Substitutions in a minibinder against uracil phosphoribosyltransferase

A surface that mixes charged and nonpolar side chains asks a binder to cover hydrophobic patches without stranding the neighbouring charges away from water. The site considered here, on uracil phosphoribosyltransferase from Haloquadratum walsbyi, spreads such a mixture over helices, strands and loops. All structures and effects on binding are computed, not measured.

Target sequence: MPIEDRDNAYLITHALAKDTLSQLRDIETEQVAFRKGLVKLGRICGYEIIDGAMETEYAHVQTPLTETTGEQVSGLDNIVIVNVLRAATPFVEGLLKAFPRAKQGVISAGRDEAAGMNQDGMFPITIDYVKLPEITANDTVVVADPMLATGSTMCAVLDHVNDAAKSKPKNLFVLSAVSAPEGLLHVGSEFSSADLLTVAIDDYLDDEGYIVPGLGDAGDRAFRTV

Starting design, a helical minibinder of 75 residues: GKEEKEKAKAIVKKILEDNGVSEDDVEDMMKELDEYYEEMMDDDSDLNRILVLFGALVYIYLGSPKLMDKILKAA

Computed backbone of the complex, before any changes:
Amino acid sequence: MPIEDRDNAYLITHALAKDTLSQLRDIETEQVAFRKGLVKLGRICGYEIIDGAMETEYAHVQTPLTETTGEQVSGLDNIVIVNVLRAATPFVEGLLKAFPRAKQGVISAGRDEAAGMNQDGMFPITIDYVKLPEITANDTVVVADPMLATGSTMCAVLDHVNDAAKSKPKNLFVLSAVSAPEGLLHVGSEFSSADLLTVAIDDYLDDEGYIVPGLGDAGDRAFRTV
Amino acid sequence: GKEEKEKAKAIVKKILEDNGVSEDDVEDMMKELDEYYEEMMDDDSDLNRILVLFGALVYIYLGSPKLMDKILKAA
């Protein structure tokens, strides 16, 4: 089975997902190839969510020759994908290839400059934009961010998703390419109703909050143009 | 497709111009939207999907949630 239980997360173990992630990790992978790799990985992860988490039903099908029955995936009209800007944008493009009728929400984080810098000289994270479609009990929600480091951004995002939802969705997935154990624990402890999906659980966070071995800063790698 | 891409670019261009973005920054943004679309998107994307993408790219490169909001609301 391509999705495997790892205590507080589910691993996406498809061989092509792991191959694509290795290309994203490679320092020699240039910006356009990096973005294309994120699209490819998002598509694979979307297929794995369909196969591992969605039900099928039989429907009547009229072929040019005869009537028969065929399997159809249930709920493909009720997918909501949440783009956690910036790096998730190409990743979400891949998810939209797997879920072409999905609605898209957009959430962005910025610095909270009014709160001032912390002891480390960094601004706290503030969610500075939210646009979400209506979320109901029939929806499968996929909140996508290729990097799950400390989990602080994702917790803030999930607060907004939960506050905006009219009712608890059928499924709430957090989808990442690479995750640190600390981030998985943080998000999982705060949001027990979310299923955390990742292609890799890496070793640790360094002193600057980077995932190791990781792949660097996904946003900078995808969008460095100057 | 190409027709929907050009419609989305025109909508974004007008929004940027109407909100005081410099001519040089508008030109640079239009080039980036065009290049990203040609590299990354399938030709069958509808206008709304393209506008959501373009709004996200405007946020990424120009840092403006307000411009992004105007673009997403045009979708």

Each step modifies the working design, the best so far, and is compared with it.

Step 1 makes M40->E in binder helix 2, where methionine rests against target R35, K36 and V39. According to the prediction, the variant binds slightly worse than the working design. The glutamate forms salt bridges with R35 and K36, which may not quite repay the cost of desolvating its charge.

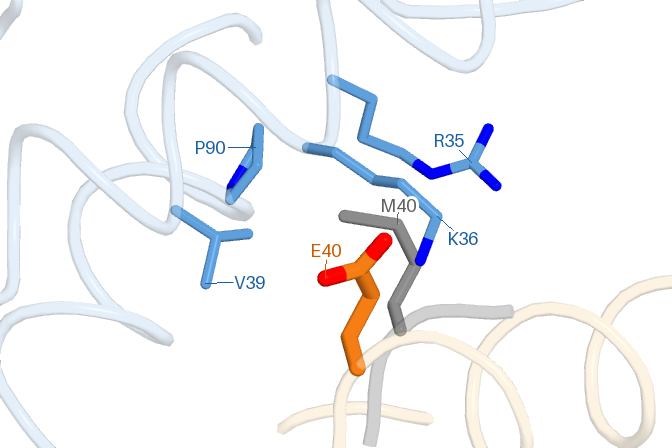
M40->E beside target R35, K36, V39 and P90, with the old side chain gray, the new one orange and target residues blue. Each close-up shows one of several predicted models, with close polar atoms joined by dashes; the text counts only contacts that most of the models share.

Step 2 makes R49->M in helix 3, where arginine lies against target L96. The predicted effect is an impairment. Methionine still touches L96, so the loss may reflect the missing positive charge near target E93.

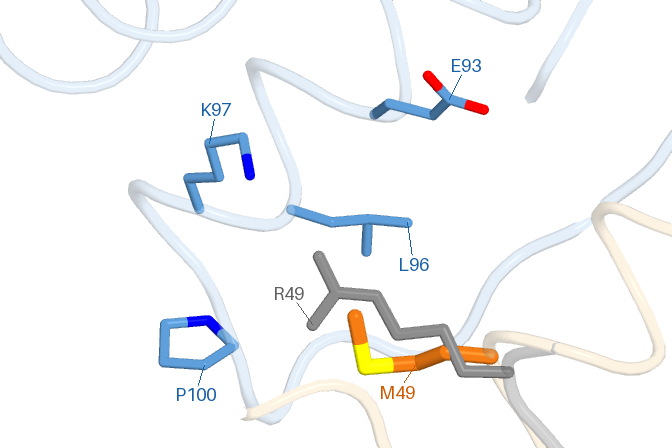
R49->M with target E93, L96, K97 and P100.

Step 3 combines D42->Q, R49->V, Y59->N and P65->Y. Binder D42, in a loop, pairs with target K97, while R49 touches target L96 and P65 touches target Y129. Binder Y59 contacts target L85 and S108 and hydrogen-bonds to D128 and the A109 backbone. The resulting binder is predicted to engage the target far less tightly. Y65 gains hydrogen bonds to target S108 and D128, but Q42 has no salt bridge, and V49 and N59 scarcely reach the target. These losses plausibly outweigh the gain, though their shares cannot be separated.

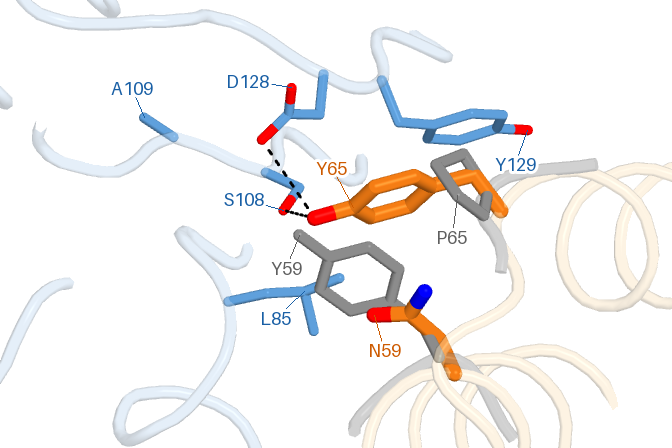
P65->Y and Y59->N with target L85, S108, A109, D128 and Y129.

Step 4 makes M40->G, removing the side chain that meets target R35, K36 and V39. In the prediction, the variant binds about as well as the working design, which is retained. Glycine only grazes K36, but a new hydrogen bond from binder Y36 to target E93 may compensate.

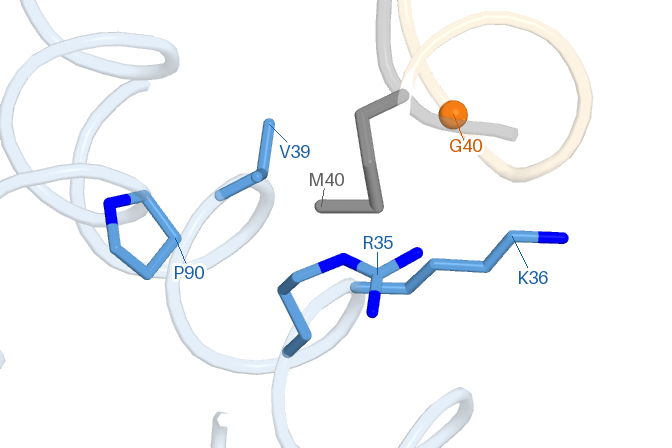
M40->G with target R35, K36, V39 and P90.

Step 5 makes D69->V in helix 4, where aspartate touches and hydrogen-bonds to target Y129. The computed result is weaker binding. Valine preserves the contact but cannot form the hydrogen bond, which suggests that this polar interaction matters.

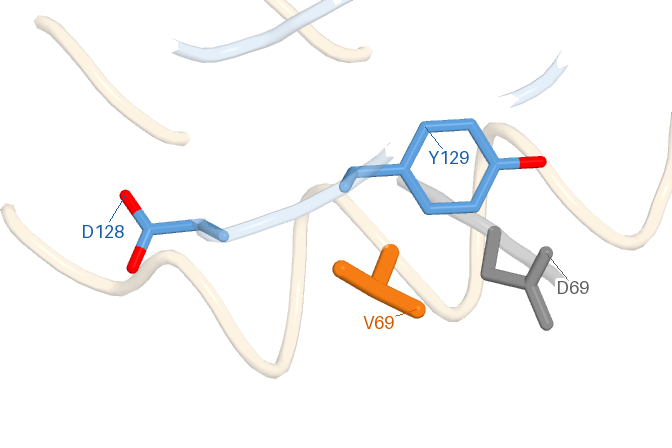
D69->V with target D128 and Y129.

Step 6 makes E39->I in helix 2, where glutamate touches target V32 and pairs with R35. The binder bearing it is expected to engage about as tightly as the working design, and is not adopted. Isoleucine lies across target V32, R35 and K36, while binder E35 takes up a salt bridge to R35, perhaps balancing the exchange.

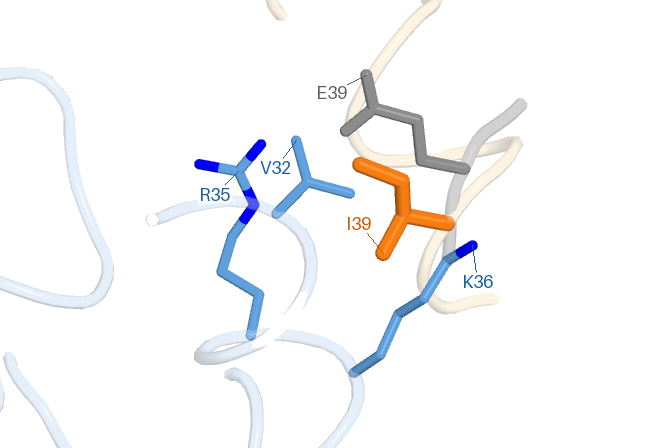
E39->I with target V32, R35 and K36.

Step 7 combines M40->F, M41->G, R49->N and M68->L. On the target, M40 meets R35, K36 and V39, M41 grazes E93, R49 meets L96, and M68 spans L85, V106 and Y129. According to the prediction, the variant binds worse. F40 keeps the methionine's partners and N49 hydrogen-bonds to target Q104, but L68 retains only Y129, and binder D42 loses its salt bridge to target K97. Either loss could contribute.

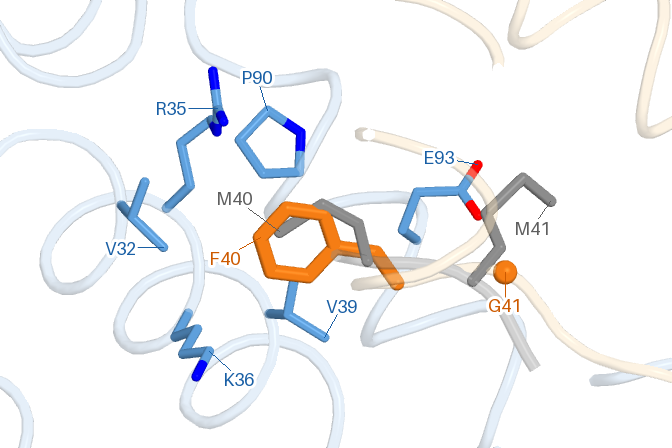
M40->F and M41->G with target V32, R35, K36, V39, P90 and E93.

Step 8 combines E32->S, Y36->D, M68->Y and D69->W. Binder E32 has no lasting contact, Y36 leans on target R35, M68 covers target L85, V106 and Y129, and D69 hydrogen-bonds to that tyrosine. The predicted effect is a large impairment. S32 remains free, D36 pairs with R35, Y68 keeps the same partners, and W69 touches Y129 without the hydrogen bond. That loss echoes step 5, and the added bulk may fit poorly, but no single cause is isolated.

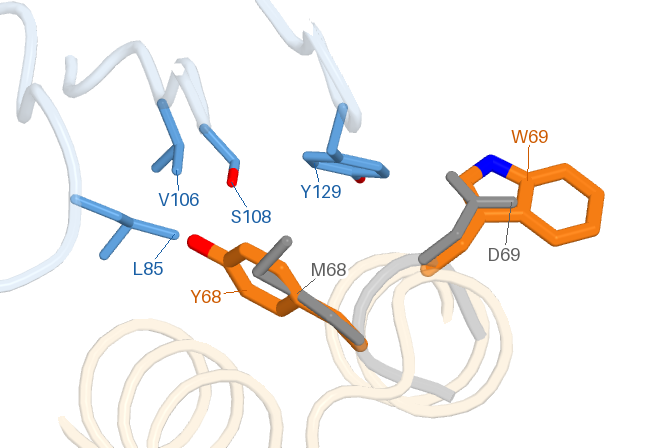
M68->Y and D69->W with target L85, V106, S108 and Y129.

Step 9 makes E39->V, replacing the glutamate that touches target V32 and pairs with R35. This binder is predicted to engage the target more tightly and becomes the working design. Valine sits against target V32 and K36, binder E35 pairs with target R35, and binder M40 reaches target P90. A compact side chain may fit well here, but isoleucine produces similar rearrangements without benefit, so the contacts do not explain the difference.

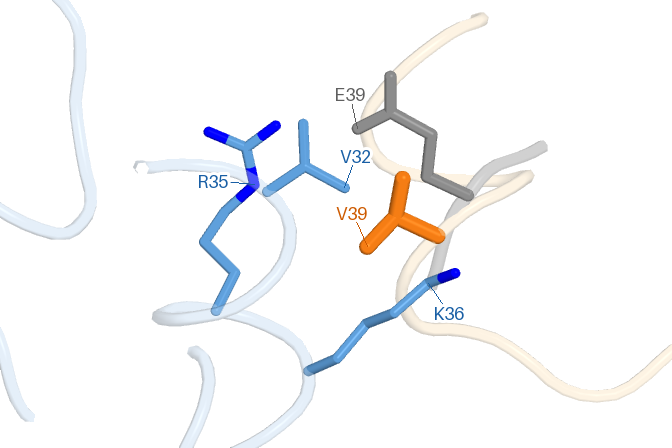
E39->V with target V32, R35 and K36.

Step 10 makes Y36->A in helix 2, where tyrosine now touches target R35 and F223 and hydrogen-bonds to the arginine. By the prediction, the variant binds better, and it is carried forward. Alanine hardly reaches R35, but binder V39, L53 and L57 gain contacts with target R35, E93 and F223, respectively. Removing the ring may let these neighbours settle closer.

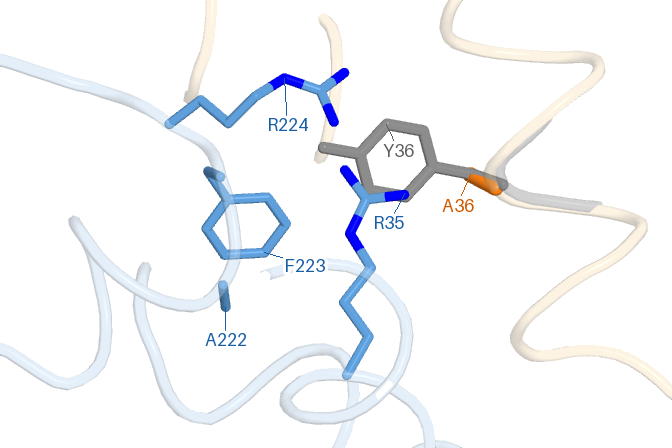
Y36->A with target R35, A222, F223 and R224.

Step 11 makes V39->E in the binder, whose valine contacts target V32, R35 and K36. The computed effect is a wash, so valine stays. Glutamate restores its salt bridge to R35, while those from binder E32 to target R224 and binder R49 to target E93 disappear. The advantage of valine in step 9 apparently depends on its surroundings.

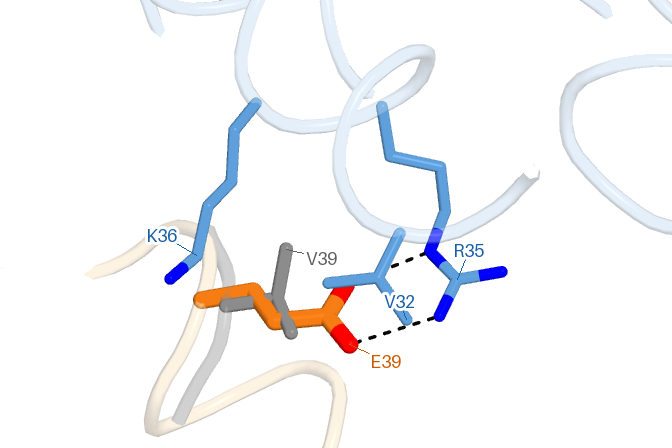
Binder V39->E with target V32, R35 and K36.

Step 12 combines D24->K, A36->M, V39->E and L53->F. Binder D24 has no stable contact, A36 grazes target R35, V39 meets target V32, R35 and K36, and L53 touches target E93. The modelled binder engages slightly more tightly and becomes the working design. K24 stays off the interface, M36 spans target R35 and F223, E39 pairs with R35, and F53 covers target T89 and E93. The added packing may supply the gain, although no one substitution can be credited.

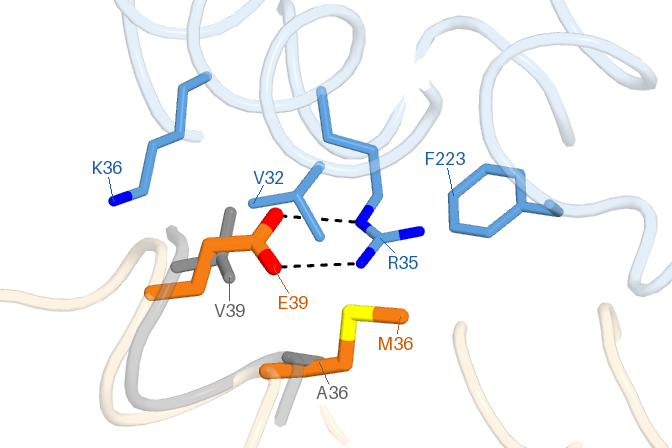
Binder V39->E and A36->M with target V32, R35, K36 and F223.

Step 13 combines M36->E, E39->Q, V52->H and Y59->S. On the target, M36 touches R35 and F223, E39 touches K36 and pairs with R35, V52 meets Q104, and Y59 covers L85, R86 and S108 while hydrogen-bonding to D128. According to the prediction, the variant probably binds worse. E36 pairs with R35, Q39 hydrogen-bonds to it, and H52 still meets Q104, but S59 only brushes L85. As in step 3, loss of the tyrosine is a plausible but unisolated cause.

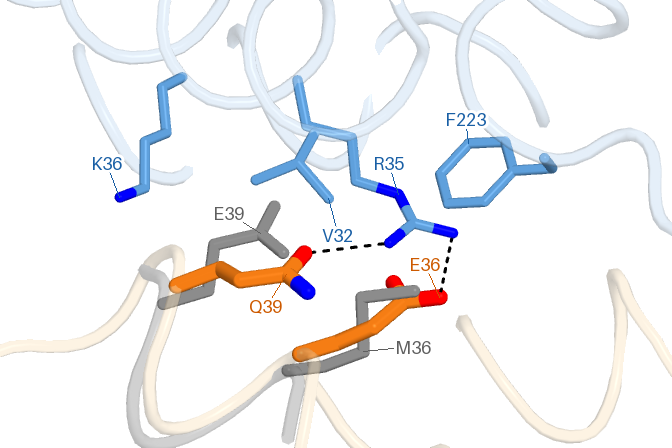
E39->Q and M36->E with target V32, R35, K36 and F223.

Step 14 makes Y61->F in helix 3, where tyrosine rests on target F223. The predicted effect is negligible, and tyrosine is retained. Phenylalanine keeps the same contact, suggesting that the hydroxyl is dispensable.

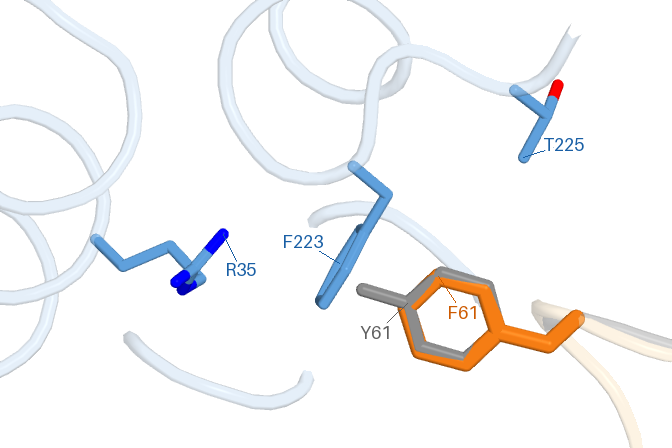
Y61->F with target R35, F223 and T225.

The best design overall comes from step 12. It differs from the start by D24->K, Y36->M and L53->F, position 39 having returned to glutamate. It is predicted to bind far better than the starting design, with a confidently modelled interface.

Final sequence: GKEEKEKAKAIVKKILEDNGVSEKDVEDMMKELDEMYEEMMDDDSDLNRILVFFGALVYIYLGSPKLMDKILKAA

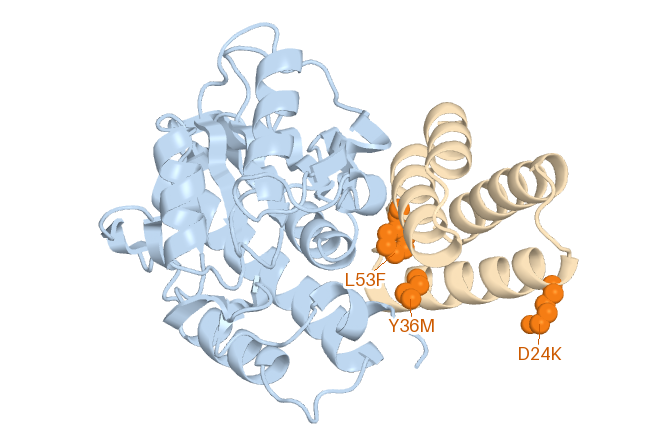
The final complex, with the target pale blue, the binder pale orange and side chains that differ from the start as orange spheres.

The predictions favor a binder that combines broad packing with a few well-placed polar groups. In helix 3, this means tyrosine at 59 against target L85, R86, S108 and D128, and arginine at 49 beside target E93 and L96. Binder V52, F53 and I60 add nonpolar packing, and either tyrosine or phenylalanine at 61 serves target F223. In helix 4, the favored arrangement has methionine at 68 over target L85, V106 and Y129, and aspartate at 69 hydrogen-bonded to Y129, flanked by binder P65 and L72. Loop residue D42 of the binder pairs with target K97. The evidence for positions 42, 52, 53, 59, 65 and 68 comes only from combined substitutions, and 60 and 72 are untested.

Helix 2 appears more permissive: alanine or methionine suits position 36, valine or glutamate suits 39 depending on context, and 40 tolerates glycine. The predictions disfavor glutamate at 40 slightly, and argue more clearly against removing the charge at 49, giving up the hydrogen bond at 69, or making combined changes that shorten the side chain at 59.